# Changing an antibody Fv against a bacterial coiled-coil protein

The starting design is an antibody Fv with no settled position on its target, a bacterial coiled coil domain-containing protein, so we begin without contacts we can trust. Every structure and outcome here comes from a model that predicts the complex and rates its interface; nothing is measured.

Target sequence: MSIKEKVKRQIDEMDDQIKVWEAKMDSAKAEAKAEYKEKLAVLKAKRNDVKARFEELADAAEDKWEESKDVFASASDSFKEGFNKLKSLFG

Starting design: VH: QVQLVQSGAEVKKPGASVKVSCKASGYTFTRYGISWVRQAPGQGLEWMGVIFGSFGTEYAQKLQGRVTMTTDTSTSTAYMELRSLRSDDTAVYYCARDDEKNRFVWGQGTTVTVSS VL: DIQMTQSPSSLSASVGDRVTITCRASEDREEFFSWYQQKPGKAPKLLIYAADNLETGVPSRFSGSGSGTDFTLTISSLQPEDFATYYCQQGLFPLTFGQGTKLEIK

Computed backbone of the complex, before any changes:
């Protein structure tokens, strides 16, 4: 699987997770919703950053994608940090 | 229809490891978590942990350090590995899809027997 | 950790009886509470989710009630296929099941 294909799959996973956690927020008690909404907004912002960088390289050759793989790995780690903070509101 | 199909029964010796697979179909695999639950003979249900696609895990405190949960999203398959097996790890191991309302859809179970 | 106390541990009843099983959580779990049925040799089956919502395909004689820490599963008129073990579950991490209630034919 190419690096472009791997990054696209990661973005799709991010989108899927955001949808589930939006649905979980609808079930949360009112006093928890403000913090939940804030953490979810941070997560969406991190997904949007990855999407924007993906679009910058959309037509790039494989060499350019290879050069960018560490940037996307770092962005994925940043998303995981936000995901864990959101998840902790359910623990 | 949502379906979870698990790998077959295993017999292991104390000190070994076991890795159980759980192949999901009928839904978008990365959308929901996969929980693992075990049941020793004649006993109740014990939650082992959950994995959310590629992004995170939460393990039961009792199993922390001995369990690893992973996924292969390209094949819609979840894995649970339990290390340093003991005789009291003998159980049926279930995977379950854990949705936004905490509704479990269960796999058929995998019997793991740990004996000398 | 959340403690889940399910009672009774076992129950004998006749076909046609009304059966009530209770579960107490050590902390408020209002929207994250489910009931499962398990028959020997089979995986558990979801009956009730979010305390009082009946899962699709589950007979209407099953109902759930409660909020906060005290939750109840009711079977209004027991049928032969209802003899099983019943588990409550709370859905906040770490997830916890009650110890089970074995429902036997009298």
């Amino acid at each position: 699987m190419s690096i472009k294909e791997k990054v696209k799959r990661q973005i799709d996973e991010m989108d899927d997770q955001i949808k589930v956690w939006e649905a979980k927020m609808d079930s949360a008690k009112a006093e928890a919703k403000a913090e939940y909404k804030e953490k979810l907004a941070v997560l969406k912002a991190k997904r949007n950053d990855v999407k924007a960088r993906f679009e910058e390289l959309a037509d790039a050759a494989e060499d350019k994608w290879e050069e960018s793989k560490d940037v996307f790995a770092s962005a994925s780690d940043s998303f995981k940090e936000g995901f864990n903070k959101l998840k902790s509101l359910f623990g | 229809q949502v379906q979870l199909v698990q790998s077959g029964a295993e017999v292991k010796k104390p000190g070994a490891s076991v890795k159980v697979s759980c192949k999901a179909s009928g839904y978008t695999f990365t959308r929901y978590g996969i929980s693992w639950v075990r049941q020793a003979p004649g006993q109740g249900l014990e939650w082992m942990g959950v994995i959310f696609g590629s992004f995170g895990t939460e393990y039961a405190q009792k199993l922390q350090g001995r369990v690893t949960m992973t996924t292969d999203t390209s094949t819609s398959t979840a894995y649970m590995e339990l290390r340093s097996l003991r005789s009291d790890d003998t159980a049926v191991y279930y995977c379950a899809r854990d949705d936004e309302k905490n509704r479990f859809v269960w796999g058929q179970g995998t019997t793991v027997t740990v004996s000398s | 950790d959340i403690q889940m106390t399910q009672s009774p541990s076992s129950l004998s009843a006749s076909v046609g009886d009304r059966v009530t099983i209770t579960c107490r959580a050590s902390e408020d779990r209002e929207e994250f509470f489910s009931w499962y049925q398990q028959k020997p040799g089979k995986a558990p089956k979801l009956l009730i989710y979010a305390a009082d919502n009946l899962e699709t395909g589950v007979p209407s004689r099953f109902s759930g009630s409660g909020s906060g820490t005290d939750f109840t599963l009711t079977i209004s008129s027991l049928q032969p296929e209802d003899f099983a073990t019943y588990y409550c579950q709370q859905g906040l991490f770490p997830l916890t099941f009650g110890q089970g209630t074995k429902l036997e034919i009298k």

HC and LC mark the antibody's heavy and light chains, each numbered sequentially, and residues without either label belong to the target. Each mutant is built on and compared with the working design, the best one so far.

## HC phenylalanine 52 to isoleucine

This mutant ranks worse than the starting design. The change keeps the CDR-H2 position hydrophobic but trades a flat ring for a smaller, branched side chain. Neither version docks convincingly, so I cannot point to a lost contact.

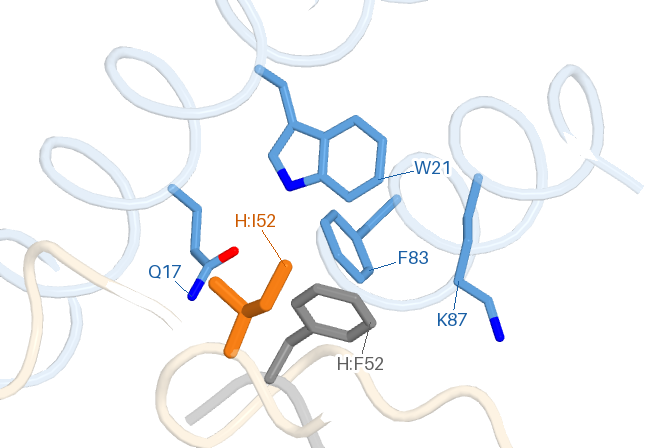
HC phenylalanine 52 to isoleucine, with the old side chain in gray, the new one in orange, and target Gln17, Trp21, Phe83 and Lys87 in blue. Only one of the repeated predictions is pictured each time, with dashes for its possible hydrogen bonds; the text goes by what most predictions agree on, which may be fewer bonds.

## LC phenylalanine 93 to aspartate

Predicted binding is weaker. A short carboxylate replaces an aromatic ring in CDR-L3, and such a group is costly to bury without a partner. That is only a possible reason, since the pose remains uncertain.

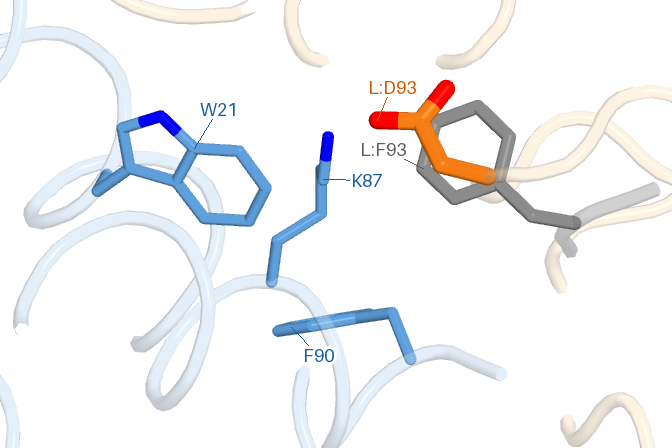
LC phenylalanine 93 to aspartate, shown with target Trp21, Lys87 and Phe90.

## HC phenylalanine 52 to glutamate, HC glutamate 100 to aspartate and LC glutamate 30 to glutamine

Together these lower the predicted affinity. CDR-H2 exchanges a ring for a charge, an acid in CDR-H3 shortens, and CDR-L1 loses a charge. No reliable interface emerges, and the three effects cannot be separated.

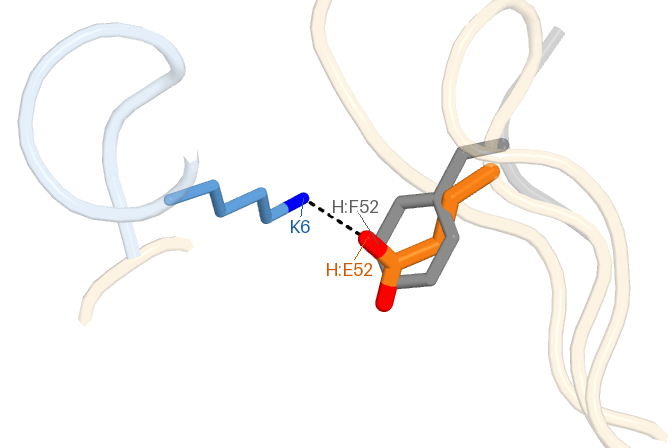
HC phenylalanine 52 to glutamate, with the old binder laid onto the new pose and target Lys6 drawn.

## HC threonine 30 to glutamate

The mutant ranks below the working design. It puts a longer, negatively charged side chain in CDR-H1, but with the Fv still unplaced, there are no contacts to explain the result.

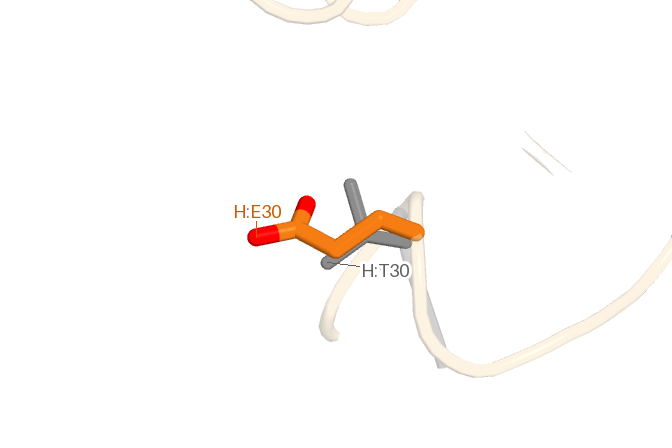
HC threonine 30 to glutamate, with the old binder laid onto the new pose and no target residue near enough to draw.

## HC glycine 56 to tyrosine, HC threonine 57 to proline and HC phenylalanine 104 to tyrosine

This combination gives weaker predicted binding. Replacing glycine and introducing proline next door both restrict the CDR-H2 backbone, while CDR-H3 gains a hydroxyl. The loop may dislike the restriction, though the unresolved pose cannot tell us.

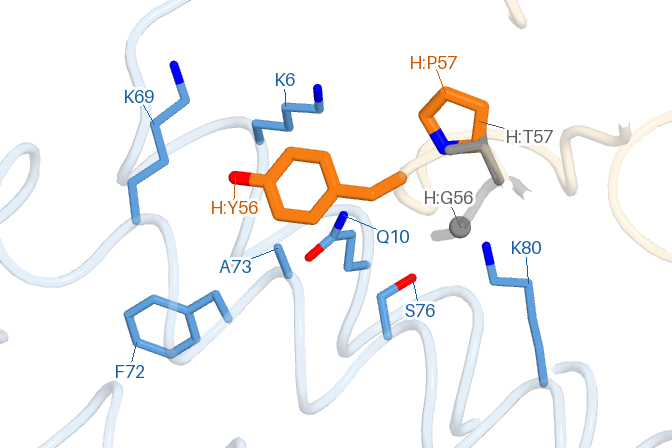
HC glycine 56 to tyrosine and HC threonine 57 to proline, with the old binder laid onto the new pose, among target residues including Gln10, Phe72, Ser76 and Lys80.

## LC glutamate 31 to aspartate

Predicted affinity falls. This CDR-L1 residue keeps its charge and loses one methylene of reach. Whether reach is the issue is unclear, because neither model places the antibody with any certainty.

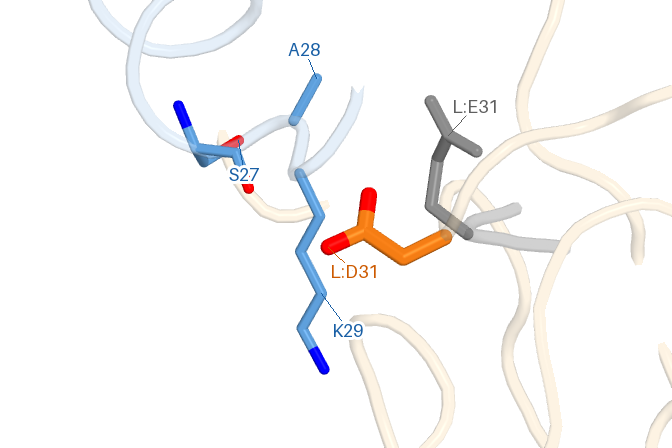
LC glutamate 31 to aspartate, shown with target Ser27, Ala28 and Lys29.

## HC tyrosine 32 to leucine, HC phenylalanine 52 to histidine and HC glutamate 58 to aspartate

These changes rank worse as a set. CDR-H1 loses a ring, while CDR-H2 gets a more polar ring and a shorter acid, and docking stays uncertain. Every replacement of HC Phe52 so far has come in a poorer mutant, although only isoleucine was tested alone.

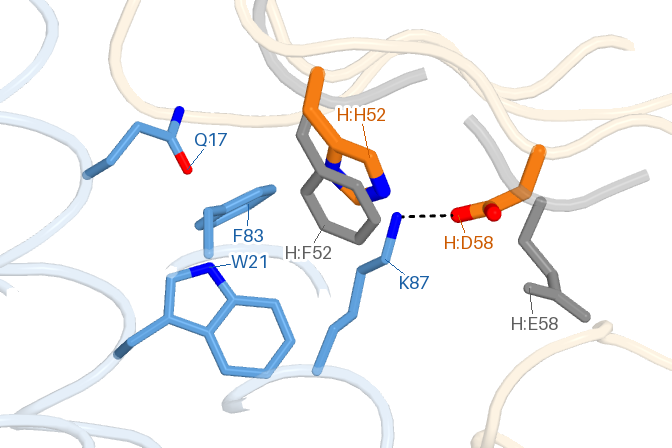
HC phenylalanine 52 to histidine and HC glutamate 58 to aspartate, shown with target Gln17, Trp21, Phe83 and Lys87.

## HC threonine 28 to tyrosine, HC glutamate 58 to aspartate and LC phenylalanine 32 to methionine

The predicted affinity is lower for this trio. CDR-H1 gains a ring, the CDR-H2 acid shortens, and a flexible thioether replaces a ring in CDR-L1. I have no dependable contacts for assigning blame, and the starting sequence remains the working design.

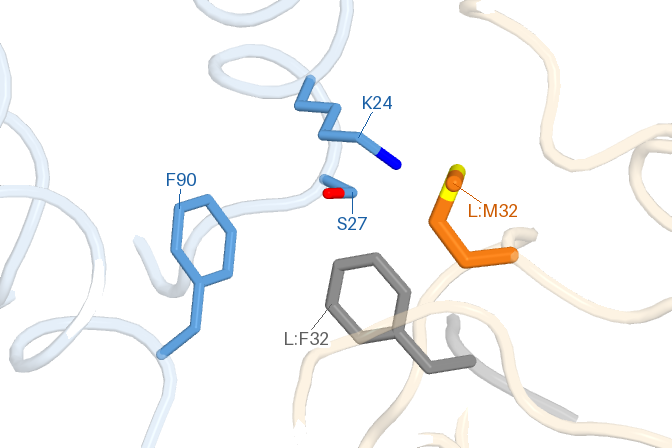
LC phenylalanine 32 to methionine, shown with target Lys24, Ser27 and Phe90.

## LC proline 94 to threonine

This mutant ranks better and becomes the working design. The Fv now has a credible pose, with LC Thr94 in CDR-L3 just grazing Gly91, the target's last residue. So light a touch hardly explains the gain. More likely, removing proline helps by freeing the backbone and restoring an amide NH that can donate a hydrogen bond.

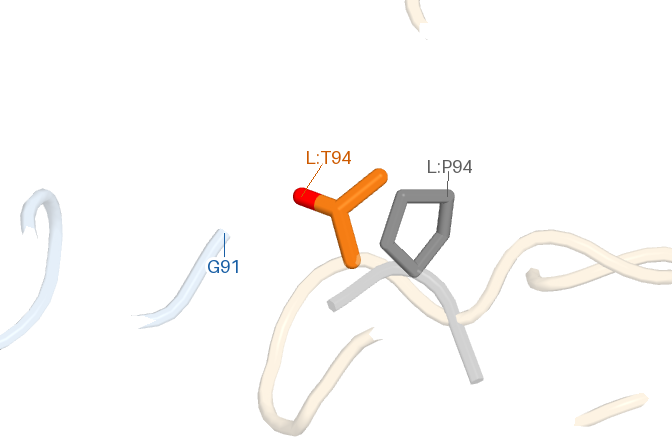
LC proline 94 to threonine, shown with target Gly91.

## HC glycine 56 to methionine, HC phenylalanine 104 to histidine and LC phenylalanine 33 to leucine

Predicted binding is stronger, and all three changes carry forward. HC Gly56 had no consistent contact, whereas HC Met56 lies against Trp21, Phe79, Lys80 and Phe83. A flexible, nonpolar side chain suits such an aromatic patch. The residues at HC 104 and LC 33 make no lasting contact before or after.

The pose also shifts. HC Phe52 leaves Lys87 and gains Gln17 and Trp21, and the HC Ser54 backbone hydrogen-bonds to Glu13. HC Arg31 loses a salt bridge to Asp16 but escapes the like charge of Lys19. Methionine is the tempting explanation, yet no mutant isolates it.

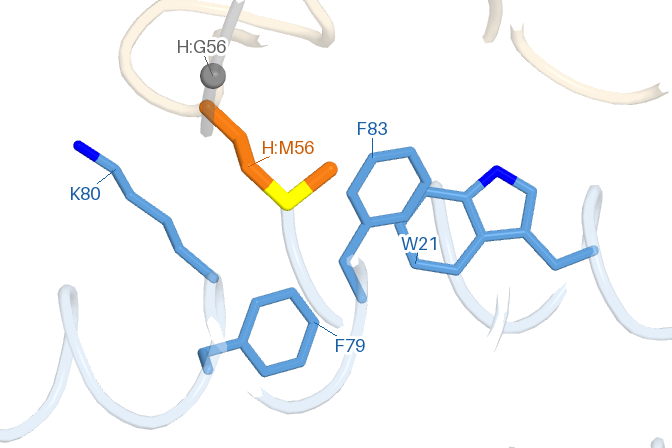
HC glycine 56 to methionine, shown with target Trp21, Phe79, Lys80 and Phe83.

## LC phenylalanine 93 to leucine

Predicted affinity drops sharply. In the working design, LC Phe93 nestles among Trp21, Tyr36, Phe83, Leu86 and Lys87; with leucine, the Fv no longer docks reliably. Since aspartate also fared worse, I infer that this site wants the ring's size and flat face, which hydrophobicity alone does not supply.

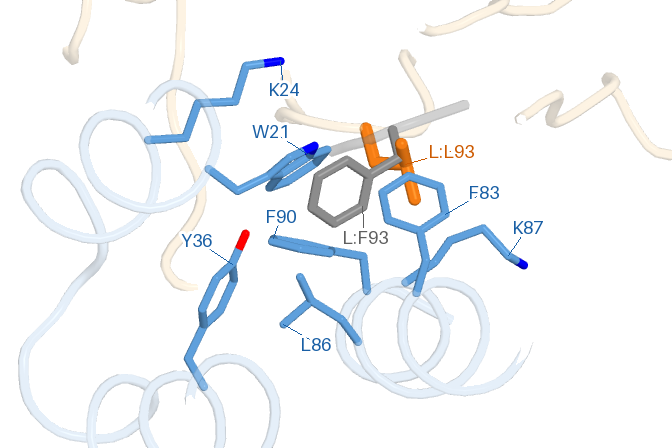
LC phenylalanine 93 to leucine, among target residues including Trp21, Tyr36, Phe83, Leu86 and Lys87.

## HC aspartate 99 to tryptophan

The mutant ranks far worse. The backbone of HC Asp99 in CDR-H3 was hydrogen-bonded to Lys24, and the pose now becomes uncertain. Tryptophan has the same backbone atoms, so its bulk or the missing charge may disturb the loop that positions them.

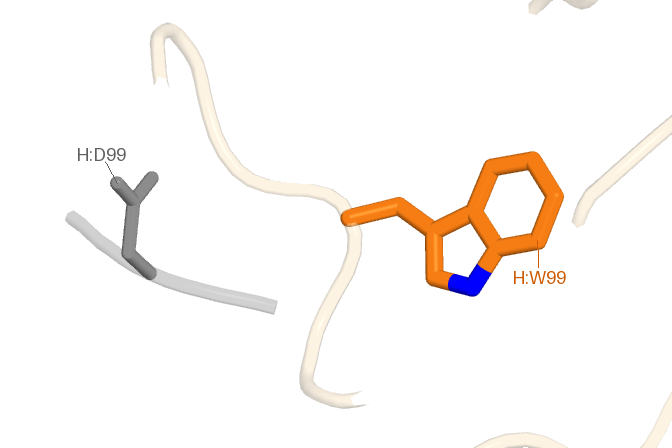
HC aspartate 99 to tryptophan, with the mutant laid onto the earlier design's pose and no target residue within drawing range.

## HC arginine 31 to serine, HC glycine 53 to arginine and HC phenylalanine 55 to asparagine

Predicted binding is much weaker, and the defined pose is lost. HC Arg31 had rested on Val20, with its backbone hydrogen-bonded to Gln17. HC Gly53 brushed Glu13 and Gln17, and HC Phe55 covered Gln10, Glu13, Met14 and Ser76. The mutant shrinks two packing side chains and adds a long one where room may be scarce, and any of these could be responsible.

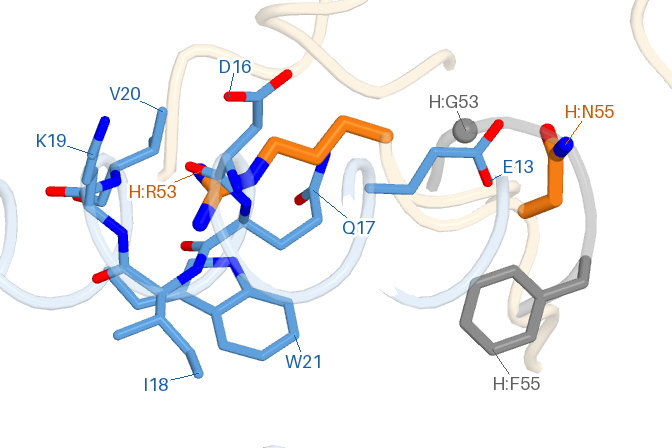
HC glycine 53 to arginine and HC phenylalanine 55 to asparagine, with the mutant laid onto the earlier design's pose, beside target residues including Glu13, Gln17, Val20 and Trp21.

## HC methionine 56 to arginine

This change ranks far below the working design. Methionine's contacts with Trp21, Phe79, Lys80 and Phe83 give way to an ill-defined complex. Arginine is also long and flexible, but it probably pays heavily for bringing a positive charge into a largely nonpolar patch beside a lysine.

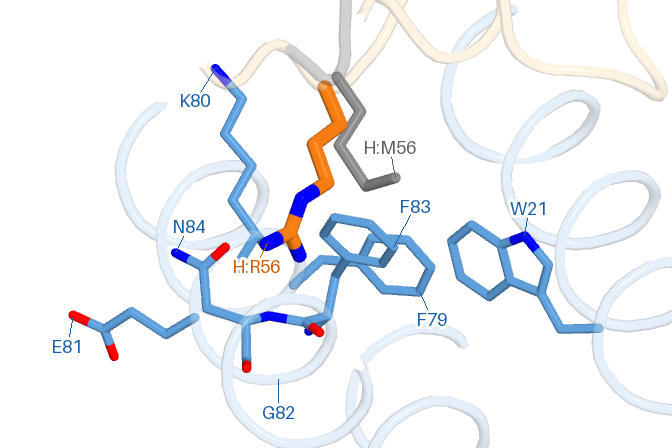
HC methionine 56 to arginine, with the mutant laid onto the earlier design's pose, beside target residues including Trp21, Phe79, Lys80 and Phe83.

## HC glutamate 100 to aspartate

Tested alone, this change makes predicted affinity much lower. HC Glu100 in CDR-H3 leaned on Ala23, while the aspartate mutant finds no stable placement. The charge is unchanged, which suggests that length or loop shape matters, though one modest contact does not fully explain so large a loss.

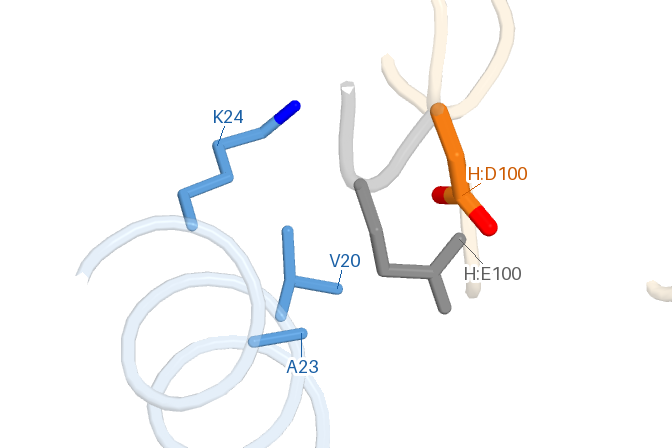
HC glutamate 100 to aspartate, shown with target Val20, Ala23 and Lys24.

## HC aspartate 98 to glutamate

Predicted binding is much stronger, and this becomes the working design. HC Asp98 in CDR-H3 formed a salt bridge with Lys24, yet HC Glu98 has no persistent target contact.

The Fv shifts, so that HC Phe52 regains Lys87, HC Met56 reaches Gln17, and the HC Thr57 backbone hydrogen-bonds to Asn84. It gives up the HC Arg31 backbone bond to Gln17, along with the packing of HC Tyr32 on Val20 and HC Phe55 on Glu13. I read the benefit as indirect, with the longer side chain perhaps letting CDR-H2 seat better.

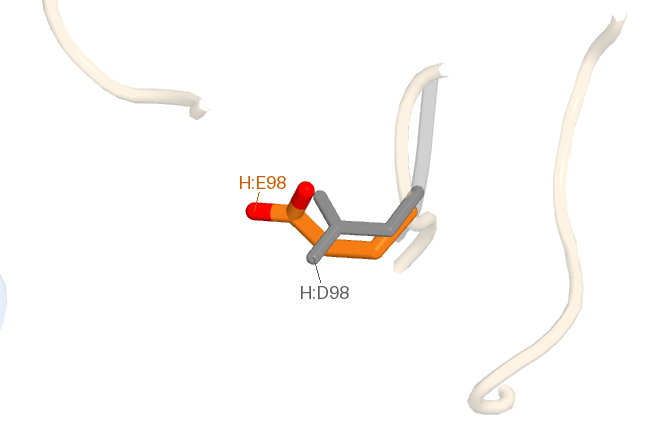
HC aspartate 98 to glutamate, with the old binder laid onto the new pose and no target residue close enough to show.

## The resulting design

That last mutant is the best overall, ranking far above the start with a confidently predicted interface. It carries LC Leu33 and LC Thr94, together with HC Met56, HC Glu98 and HC His104.

Final design: VH: QVQLVQSGAEVKKPGASVKVSCKASGYTFTRYGISWVRQAPGQGLEWMGVIFGSFMTEYAQKLQGRVTMTTDTSTSTAYMELRSLRSDDTAVYYCAREDEKNRHVWGQGTTVTVSS VL: DIQMTQSPSSLSASVGDRVTITCRASEDREEFLSWYQQKPGKAPKLLIYAADNLETGVPSRFSGSGSGTDFTLTISSLQPEDFATYYCQQGLFTLTFGQGTKLEIK

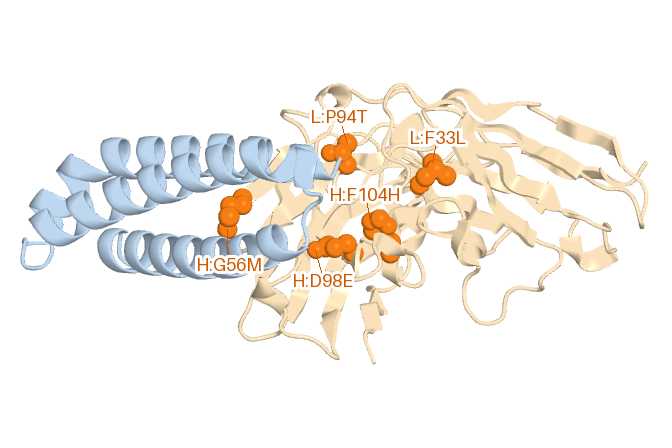
The whole final complex, with the target in pale blue, the binder in pale orange, and side chains that differ from the start as orange spheres.

## What this target wants

The predictions favor aromatic and nonpolar side chains against the target's helical surface. HC Phe52 covers Gln17, Trp21, Phe83 and Lys87; HC Phe55 covers Gln10, Met14, Ser76 and Phe79; and HC Met56 meets Gln17, Phe79 and Phe83. LC Phe93 lies against Trp21, Lys87 and Phe90, with LC Phe32 and LC Leu92 also on Phe90.

At the target's C-terminus, they favor an available backbone. LC Leu92, LC Phe93 and LC Thr94 all make main-chain hydrogen bonds with Gly91, which may be why threonine outranks proline at LC 94. LC Arg29 adds bonds to the backbone of Ser88 and Leu89.

Polar partners complete the modelled site. HC Glu58 and LC Glu31 form salt bridges with Lys87 and Lys29, HC Ser54 bonds to Glu13, and the backbones of HC Thr30 and HC Thr57 bond to Gln17 and Asn84.

The predictions argue against losing the rings at HC 52 and LC 93, putting arginine at HC 56 or tryptophan at HC 99, and shortening the glutamates at HC 100 and LC 31. They also favor glutamate at HC 98 despite the salt bridge it gives up, so even a conservative change is best judged by its effect on the whole interface.